# Fitting a nanobody to a PadR-like regulator

How does a binder hold a surface where greasy side chains sit right beside positive charges? Covering leucine and aromatic rings releases water, but covering lysine or arginine is costly unless the charge finds a partner. That was the problem posed by this site on a PadR-like family transcriptional regulator from Actinomycetes. All structures and outcomes here were model predictions, untested by experiment.

The target: MRGVLDPCVLALVERRESYGYELAQALDAAGLGPIQGGTLYPVLLRLQRTGLLTASWREGSAGPARKYYRLTATGAEKLRLTRADWREFTAGVAAVLGEGTTR

The starting nanobody: EVQLVESGGGLVKPGGSLRLSCAASGFAVRSWEMAWFRQAPGKEREFVSAINVLGLIGYARSVKGRFTISRDNAKNSLYLQMNSLRAEDTAVYYCAASKEDVQELPVESYDYWGQGTLVTVSS

The two are predicted to dock like this:
């Protein structure tokens, strides 16, 4: 649980404004799921509460209104810092696990 | 036990106003997503307005600009101020609630419902 879902959600929303079901599908397609709504939606609410995402209701042409999430400037900066930290962390993990050609 | 009790319905002339109330018990209204729905005779229950724990508000197009949703945490109540009423607003109005932040606005997203209050708009 170590906050891996938070940066993944921020990165997906950075690519395109998205709604919860679309985000769950994208996470699953990336090999991080399946993710249930009971797990994902509290994360989305927390990211809104802390100012990293903003949300709005948007009516679809062929379906019910959905809550769409957009990355804020604060969220974009947090994602930038998190990417740098993740790069360093995963390099360390890979070295310990013996992954990669330099090991 | 979760209960939702609507009140404030009645007969009003076109162009008039009504304020609906929904008294909640068994949970704090500030902690749950709350909504109003309505059902006209012979029609499906339809979304009117919603407010989440962070104050994000949605309105159906047919009521936007005429209706205002609000809540009063001290009275543990949800309100719907309805202005510029039209005959097409005639319906039974329902208060609804969900423990979880709702991602879509269909009826299936809400687990708790009141019994409804009738609003009749007639000349």
């Amino acid at each position: 649980m170590r906050g891996v879902l938070d940066p993944c959600v921020l990165a997906l929303v950075e690519r395109r404004e998205s709604y919860g079901y679309e985000l769950a599908q994208a996470l699953d397609a990336a090999g991080l799921g399946p993710i249930q709504g009971g797990t994902l939606y509290p994360v989305l609410l927390r990211l809104q509460r802390t100012g990293l995402l903003t949300a709005s209701w948007r009516e679809g042409s062929a379906g019910p209104a959905r809550k769409y999430y957009r990355l804020t400037a604060t969220g974009a900066e947090k994602l930038r810092l998190t990417r740098a930290d993740w790069r360093e962390f995963t390099a360390g993990v890979a070295a310990v696990l013996g992954e990669g050609t330099t090991r | 036990e979760v209960q939702l009790v609507e009140s404030g319905g009645g007969l009003v002339k076109p162009g008039g106003s009504l304020r609906l109330s929904c008294a909640a018990s068994g949970f704090a209204v500030r902690s749950w997503e709350m909504a109003w729905f309505r059902q006209a005779p012979g029609k499906e229950r339809e979304f009117v307005s919603a407010i989440n724990v962070l104050g994000l508000i949605g309105y159906a197009r047919s009521v936007k600009g005429r209706f205002t949703i609000s809540r009063d945490n001290a009275k543990n109540s949800l309100y719907l101020q309805m202005n510029s009423l039209r005959a097409e607003d005639t319906a039974v109005y329902y208060c609804a609630a969900s423990k979880e932040d709702v991602q879509e606005l269909p009826v299936e997203s809400y687990d708790y419902w009141g019994q409804g209050t009738l609003v009749t708009v007639s000349s």

Numbering runs sequentially along each chain, without an antibody scheme, and residues belong to the binder unless assigned to the target. Each trial made three swaps in the best design so far, which we'll call the reference.

## Trial 1: aspartate in place of Leu54, tyrosine in place of Leu56, serine in place of Asp101

In the CDR2 loop, Leu54 lay against the target's helical Leu45, Gln48 and Arg49, and Leu56 against its strand residues Ala55, Trp57 and Lys67. In CDR3, Asp101 touched target Leu45 and formed a salt bridge with target Lys67.

For this variant, predicted affinity fell sharply relative to the reference. No reliable pose emerged, but giving up both hydrophobic contact and a charge pair may have been too costly.

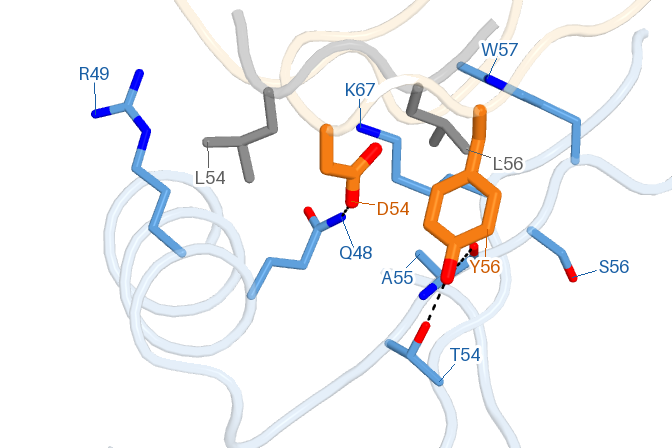
Tyrosine in place of Leu56 and aspartate in place of Leu54 near target Gln48, Arg49 and Trp57, with old side chains gray, new ones orange and target residues blue. In every panel, a dashed line is a polar contact in that particular model; some don't hold up in repeat predictions, and the text doesn't count them.

## Trial 2: aspartate in place of Asn52, glutamate in place of Lys99, glutamate in place of Asp101

Asn52, in CDR2, only grazed target Leu45 and Lys67, the partners of Asp101. Lys99, in CDR3, had no lasting contact.

The predicted effect was that binding got neither stronger nor weaker, so the reference stayed. Asp52 and Glu101 both paired with target Lys67, which lost its salt bridge to Glu33 and its hydrogen bond to the Val102 backbone. Perhaps the lysine had simply traded partners.

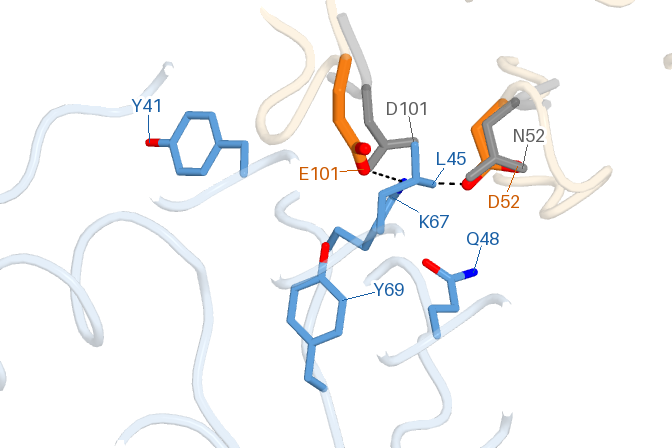
Glutamate in place of Asp101 and aspartate in place of Asn52, with target Leu45 and Lys67.

## Trial 3: tryptophan in place of Ile57, tyrosine in place of Gln103, tryptophan in place of Leu105

Ile57, in CDR2, brushed target Trp57. In CDR3, Gln103 rested on target Tyr41 and hydrogen-bonded to target Tyr69, while Leu105 covered target Trp57 and Ala65. These two also made backbone-to-backbone hydrogen bonds, to target Lys67 and Ala65 respectively.

Modelled binding went down steeply, leaving no convincing pose. The larger rings may have prevented the close approach that backbone pairing needs.

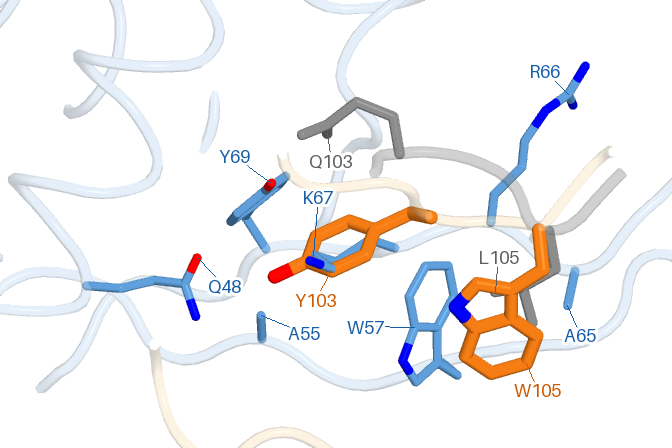
Tyrosine in place of Gln103 and tryptophan in place of Leu105, laid onto the reference pose beside target Trp57 and Tyr69.

## Trial 4: aspartate in place of Leu54, phenylalanine in place of Val102, glutamine in place of Glu104

Leu54 sat on the target helix, Val102 offered its backbone to target Lys67, and Glu104 formed a salt bridge with target Arg66.

With these swaps, contact with the target was expected to weaken greatly. The binder could not be placed with confidence. Charging a hydrophobic contact and neutralizing a salt bridge were both plausible causes.

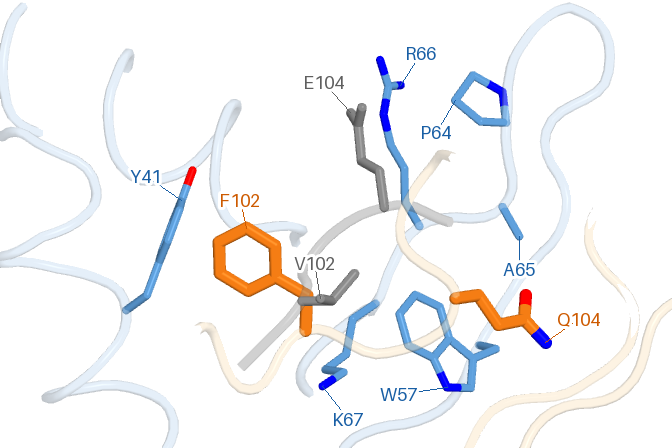
Glutamine in place of Glu104 and phenylalanine in place of Val102, overlaid on the reference pose near target Arg66 and Lys67.

## Trial 5: alanine in place of Gly58, tyrosine in place of Asp101, phenylalanine in place of Leu105

Gly58, in CDR2, skimmed target Trp57, where Leu105 also rested. Asp101 paired with target Lys67.

Computed affinity fell far below that of the reference. There was no dependable pose to inspect, though the lost charge or the two added rings could have been responsible.

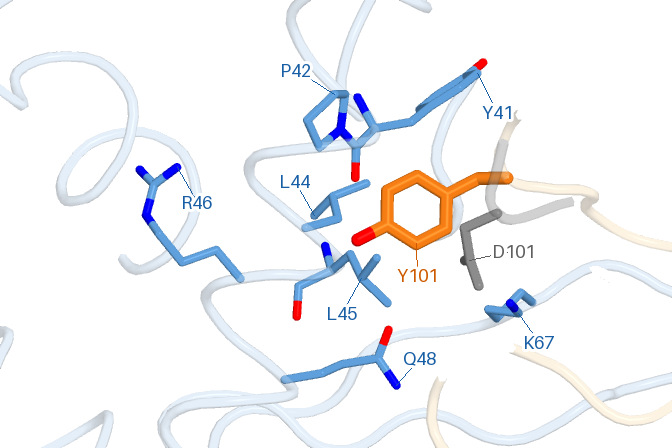
Tyrosine in place of Asp101, set on the reference pose among target Tyr41, Leu45 and Lys67.

## Trial 6: isoleucine in place of Leu56, alanine in place of Ile57, histidine in place of Tyr59

Within CDR2, Leu56 lay across the target strands, while Ile57 and Tyr59 lightly touched target Trp57 and Glu59 respectively.

The predicted effect was much weaker binding, and the pose was uncertain. Isoleucine branches closer to the backbone than leucine and may have fitted poorly, or the neighboring swaps may have unsettled the loop.

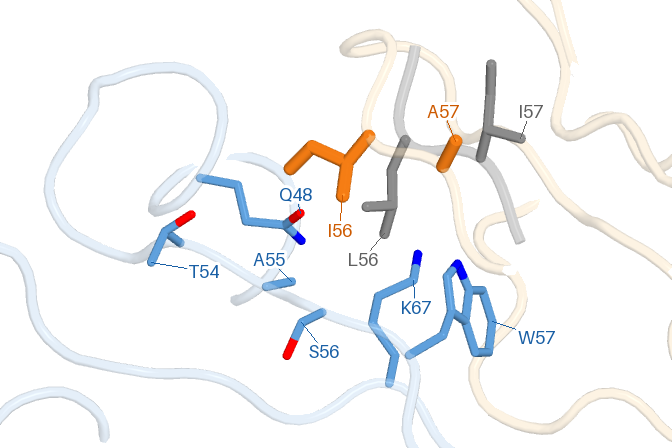
Isoleucine in place of Leu56 and alanine in place of Ile57, with target Ala55 and Trp57.

## Trial 7: aspartate in place of Arg30, aspartate in place of Asn52, proline in place of Asp101

Arg30, in CDR1, had no stable contact. Asn52 hovered near target Leu45 and Lys67, both engaged by Asp101.

Predicted binding went up, and all three swaps entered the reference. Asp52 paired with target Lys67 and hydrogen-bonded to target Gln48, while Pro101 settled against target Tyr41. Leu56 gained packing with target Ser56, and Gln103 with target Tyr69, although Glu33 and Val102 lost their bonds to the lysine. One well-placed carboxylate may have satisfied that charge, freeing position 101 for a rigid, nonpolar ring. Still, no swap was tested alone.

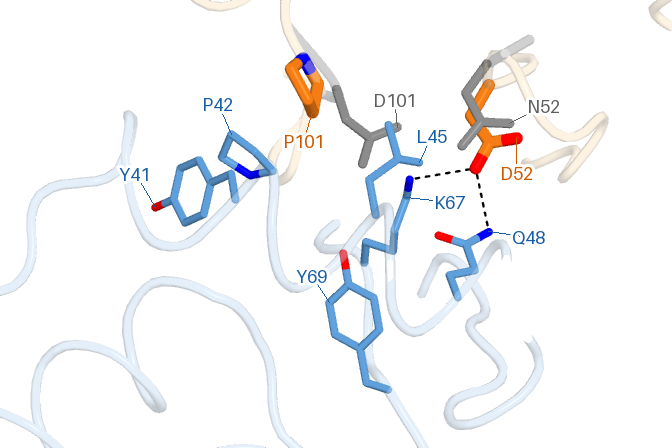
Proline in place of Asp101 and aspartate in place of Asn52, with target Tyr41, Gln48 and Lys67.

## Trial 8: phenylalanine in place of Leu56, leucine in place of Ile57, valine in place of Leu105

Leu56 and Leu105 both pressed on target Trp57, which Ile57 scarcely reached.

With these swaps, binding was expected to weaken severely against the new reference. No clear pose resulted. Enlarging one leucine and shortening the other may have spoiled the fit, even though everything stayed hydrophobic.

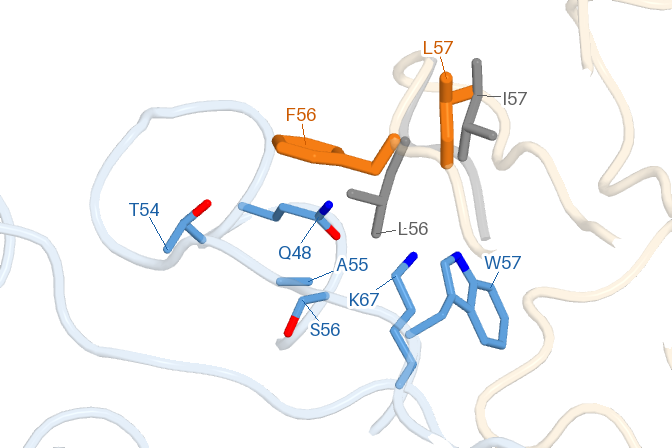
Phenylalanine in place of Leu56 and leucine in place of Ile57, near target Ala55, Ser56 and Trp57.

## Trial 9: tyrosine in place of Asp52, tyrosine in place of Gly58, glutamine in place of Glu104

Asp52 held target Gln48 and Lys67, and Gly58 bordered target Trp57. Glu104 touched target Pro64 and paired with target Arg66.

For this variant, predicted affinity fell heavily, without a trustworthy pose. Removing two salt-bridging acids was a likely cause, as was crowding by the tyrosines.

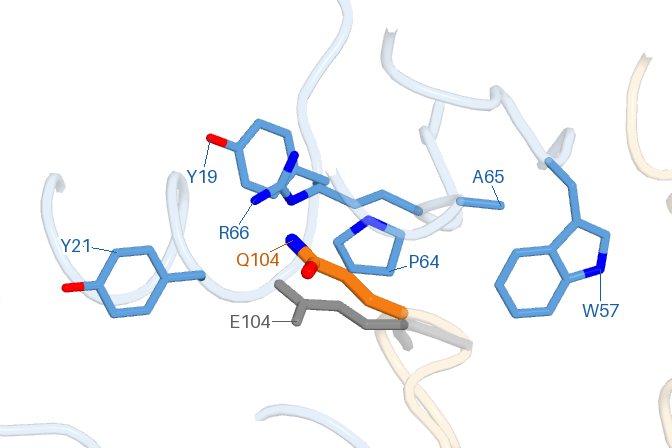
Glutamine in place of Glu104, superimposed on the reference pose near target Pro64 and Arg66.

## Trial 10: threonine in place of Val53, arginine in place of Gln103, phenylalanine in place of Leu105

Val53, in CDR2, touched target Leu45. Gln103 lay against target Tyr41 and Tyr69, and Leu105 against target Trp57 and Ala65.

The modelled effect was far weaker binding. The arrangement remained unresolved, but arginine would have brought positive charge near target Lys67, while the other swaps altered two hydrophobic contacts.

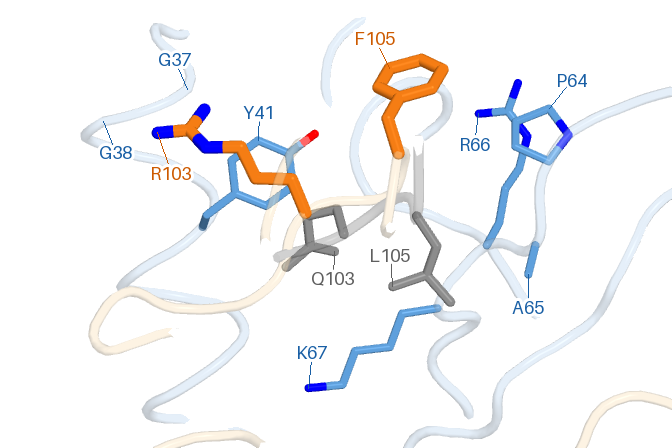
Arginine in place of Gln103 and phenylalanine in place of Leu105, with target Tyr41, Ala65 and Lys67.

## Trial 11: glutamate in place of Asp52, isoleucine in place of Leu54, lysine in place of Leu105

Asp52 linked target Gln48 and Lys67, Leu54 covered the target helix, and Leu105 met target Trp57.

Computed binding went down sharply, and no pose was credible. Two swaps were conservative, so suspicion fell on the lysine, a charge in a hydrophobic position.

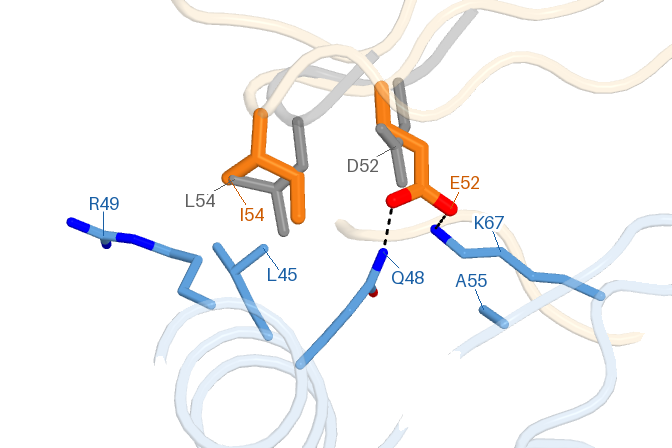
Isoleucine in place of Leu54 and glutamate in place of Asp52, with target Leu45, Gln48 and Lys67.

## Trial 12: lysine in place of Asp52, methionine in place of Ile57, lysine in place of Glu104

Asp52 and Glu104 balanced target Lys67 and Arg66 respectively, while Ile57 grazed target Trp57.

Once these swaps were applied, contact was predicted to weaken drastically. No reliable complex emerged, and repulsion was the natural inference, since both acids had become bases.

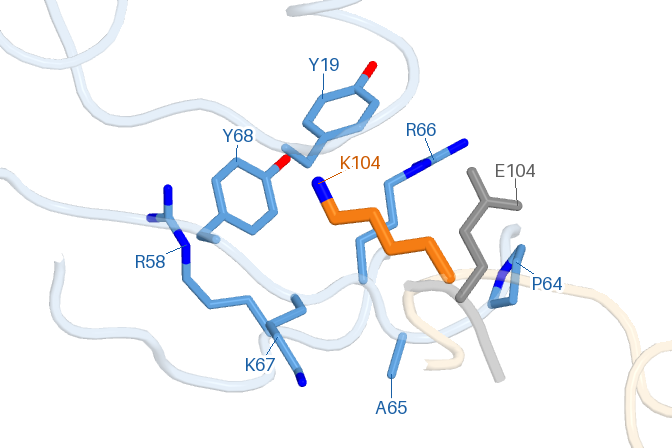
Lysine in place of Glu104, laid onto the reference pose beside target Arg66 and Lys67.

## Trial 13: glutamine in place of Leu54, aspartate in place of Gly58, isoleucine in place of Leu105

Leu54 rested on the target helix. Target Trp57 met Gly58 faintly and Leu105 firmly.

Modelled affinity fell a long way, and the pose was doubtful. Polar groups at 54 and 58 may have been poorly suited to these largely nonpolar contacts.

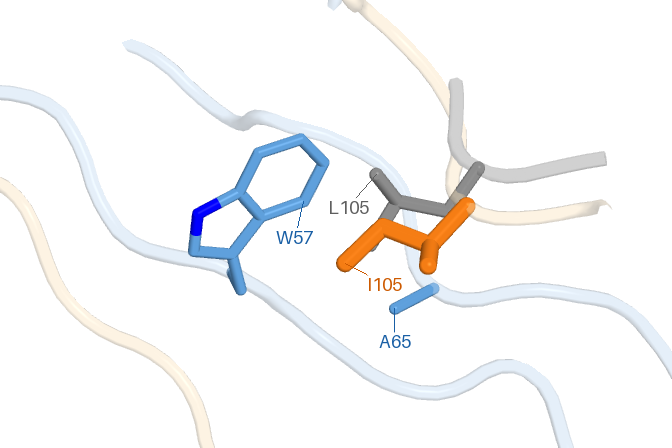
Isoleucine in place of Leu105, with target Trp57 and Ala65.

## Trial 14: phenylalanine in place of Leu56, phenylalanine in place of Tyr59, glutamate in place of Leu105

The two leucines shared target Trp57, and Tyr59 just reached target Glu59.

The expected effect was that binding got much weaker, with no settled pose. Acids suited other parts of this site, but one beside the tryptophan would probably shed water without compensation. Bulk at 56 may also have hurt.

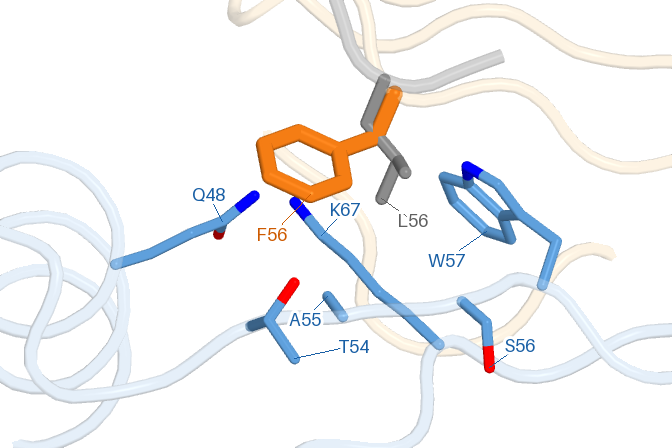
Phenylalanine in place of Leu56, near target Ala55, Trp57 and Lys67.

## Trial 15: isoleucine in place of Leu54, isoleucine in place of Leu56, leucine in place of Ile57

Each swap exchanged isomers. Leu54 touched the target helix, Leu56 touched target Ala55, Ser56, Trp57 and Lys67, and Ile57 brushed that tryptophan.

Predicted binding went down. Ile54 and Leu57 kept the old contacts, but Ile56 only skimmed the strands. Asp52 also lost its hydrogen bond to target Gln48, and Gln103 its packing against target Tyr69. This suggested that shape mattered at 56.

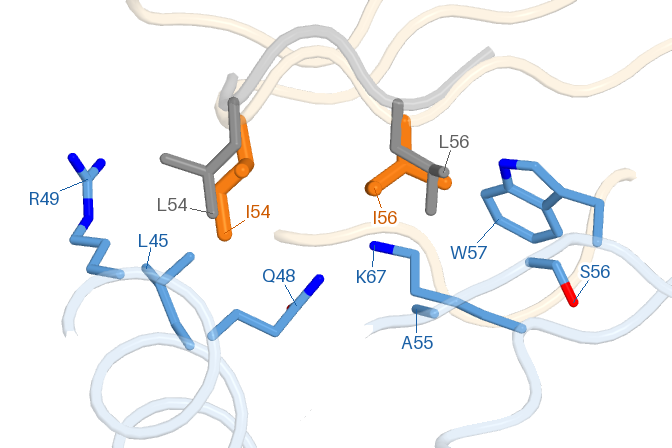
Isoleucine in place of both Leu56 and Leu54, with target Leu45, Gln48 and Trp57.

## Trial 16: glutamate in place of Asp52, leucine in place of Gly58, isoleucine in place of Leu105

Asp52 bonded to target Gln48 and Lys67, Gly58 edged target Trp57, and Leu105 covered target Trp57 and Ala65.

With these swaps, binding was expected to weaken. Glu52 kept both bonds, Leu58 reached the tryptophan, and Glu33 and Val102 regained target Lys67. However, Ile105 lost packing with target Ala65 while keeping the backbone bond, and packing also vanished between Val53 and target Leu45 and between Arg61 and target Glu59. The poorer fit apparently outweighed the gains.

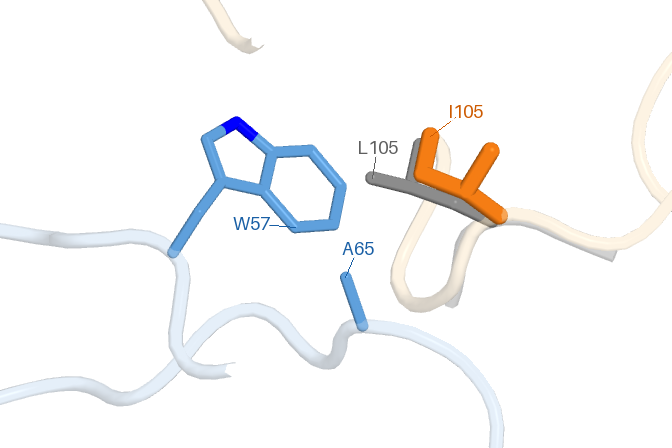
Isoleucine in place of Leu105, beside target Trp57 and Ala65.

## Trial 17: serine in place of Asp30, glutamate in place of Lys99, glutamate in place of Pro101

Of these, only Pro101 consistently touched the target, at its Tyr41.

Predicted affinity fell relative to the reference. Glu101 left the tyrosine but touched target Leu45, paired with target Lys67 and hydrogen-bonded to target Tyr69. Arg61 lost packing with target Glu59. Proline's rigidity and ring contact may have been worth more than extra polar bonds, though the other swaps could have contributed.

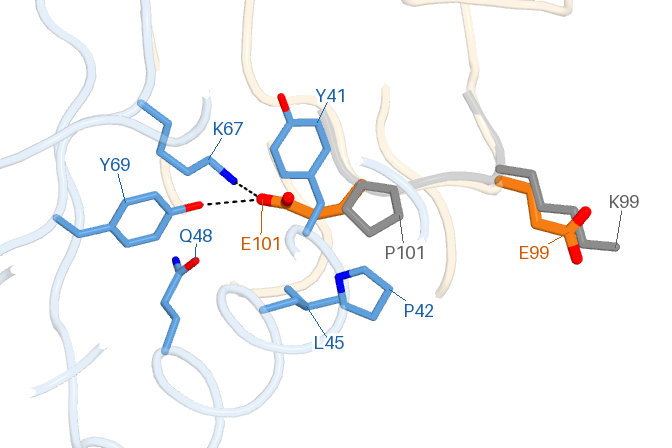
Glutamate in place of both Pro101 and Lys99, with target Tyr41, Lys67 and Tyr69.

## Trial 18: threonine in place of Met34, alanine in place of Gly58, glycine in place of Pro106

Met34, in CDR1, had no persistent target contact. Gly58 grazed target Trp57, and Pro106, in CDR3, leaned on target Pro64.

The predicted effect was much stronger binding, and this variant became the reference. Ala58 nestled against target Trp57, Thr34 stayed off the interface, and Gly106 hardly reached target Pro64. Leu56 lost packing with target Ser56 and Lys67, as did Gln103 with target Tyr69.

These contacts did not explain so large a gain. The new methyl may have helped, as might altered loop geometry. Ala58 had also appeared in trial 5, so it was no guarantee.

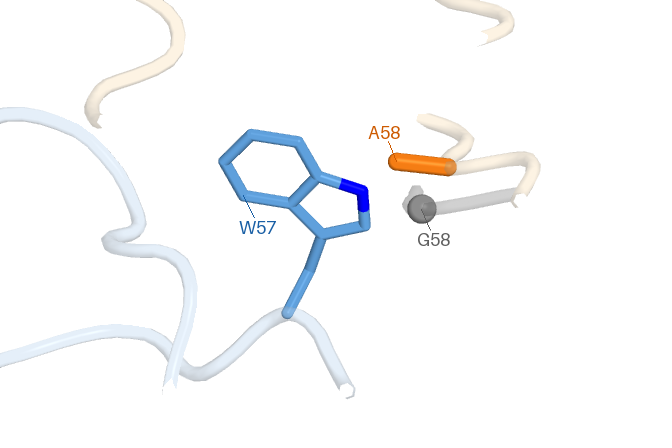
Alanine in place of Gly58, with target Trp57.

## Trial 19: glycine in place of Glu33, isoleucine in place of Leu56, methionine in place of Gln103

Glu33, in CDR1, now only brushed target Lys67. Leu56 covered target Ala55 and Trp57, while Gln103 touched target Tyr41 and bonded to target Lys67 and Tyr69.

Computed binding went down steeply. Met103 touched both tyrosines and kept the backbone bond, but lost the hydrogen bond to target Tyr69. Ile56 again sat loosely, Asp52 lost its bond to target Gln48, and Gly33 made no lasting contact. Looser packing and missing hydrogen bonds probably both counted.

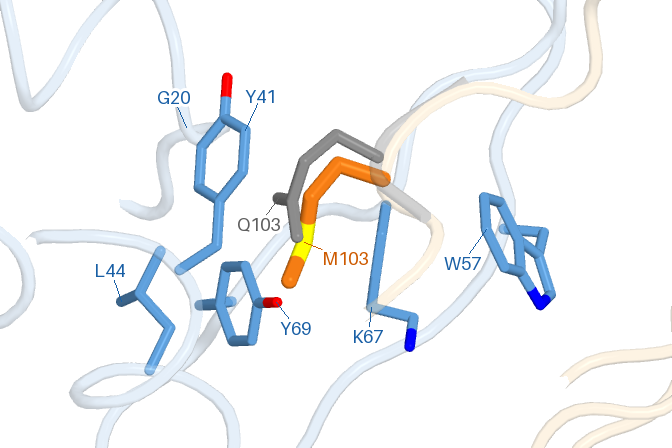
Methionine in place of Gln103, among target Tyr41, Lys67 and Tyr69.

## What this target wanted

The best design came from trial 18, carrying Asp30, Thr34, Asp52, Ala58, Pro101 and Gly106. It was predicted to bind far better than the start, with moderate confidence in its interface.

Its sequence: EVQLVESGGGLVKPGGSLRLSCAASGFAVDSWETAWFRQAPGKEREFVSAIDVLGLIAYARSVKGRFTISRDNAKNSLYLQMNSLRAEDTAVYYCAASKEPVQELGVESYDYWGQGTLVTVSS

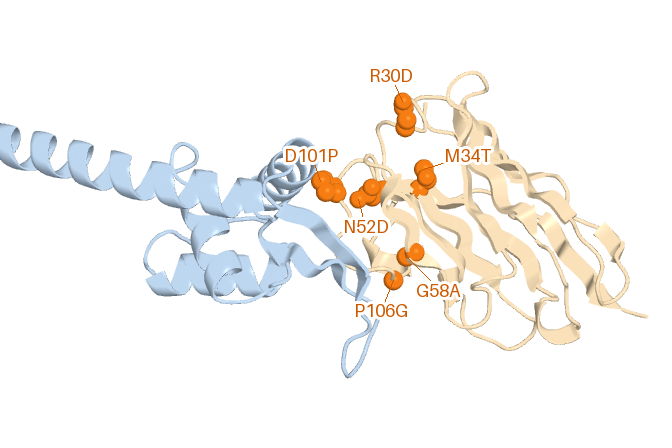
The final complex, with the target pale blue, the binder pale orange and side chains that differ from the start as orange spheres.

The predictions favored closely fitted nonpolar side chains: Val53, Leu54 and Pro101 on the target helix, and Leu56, Ala58 and Leu105 around target Trp57. They favored matched charges, with Asp52 facing target Lys67, Glu104 facing target Arg66, and framework Arg61 facing target Glu59. Gln103 and Leu105 supplied backbone pairing, and the glutamine added a hydrogen bond to target Tyr69.

They disfavored variants with polar or charged replacements at 54 or 105, aromatic rings or isoleucine at 56 or 105, replacements for Gln103, or no acid at 52 or 104. Because swaps always came together, each preference remained an inference, but the pattern pointed to preserving the leucines' shape and giving target Lys67 and Arg66 one well-placed acid each.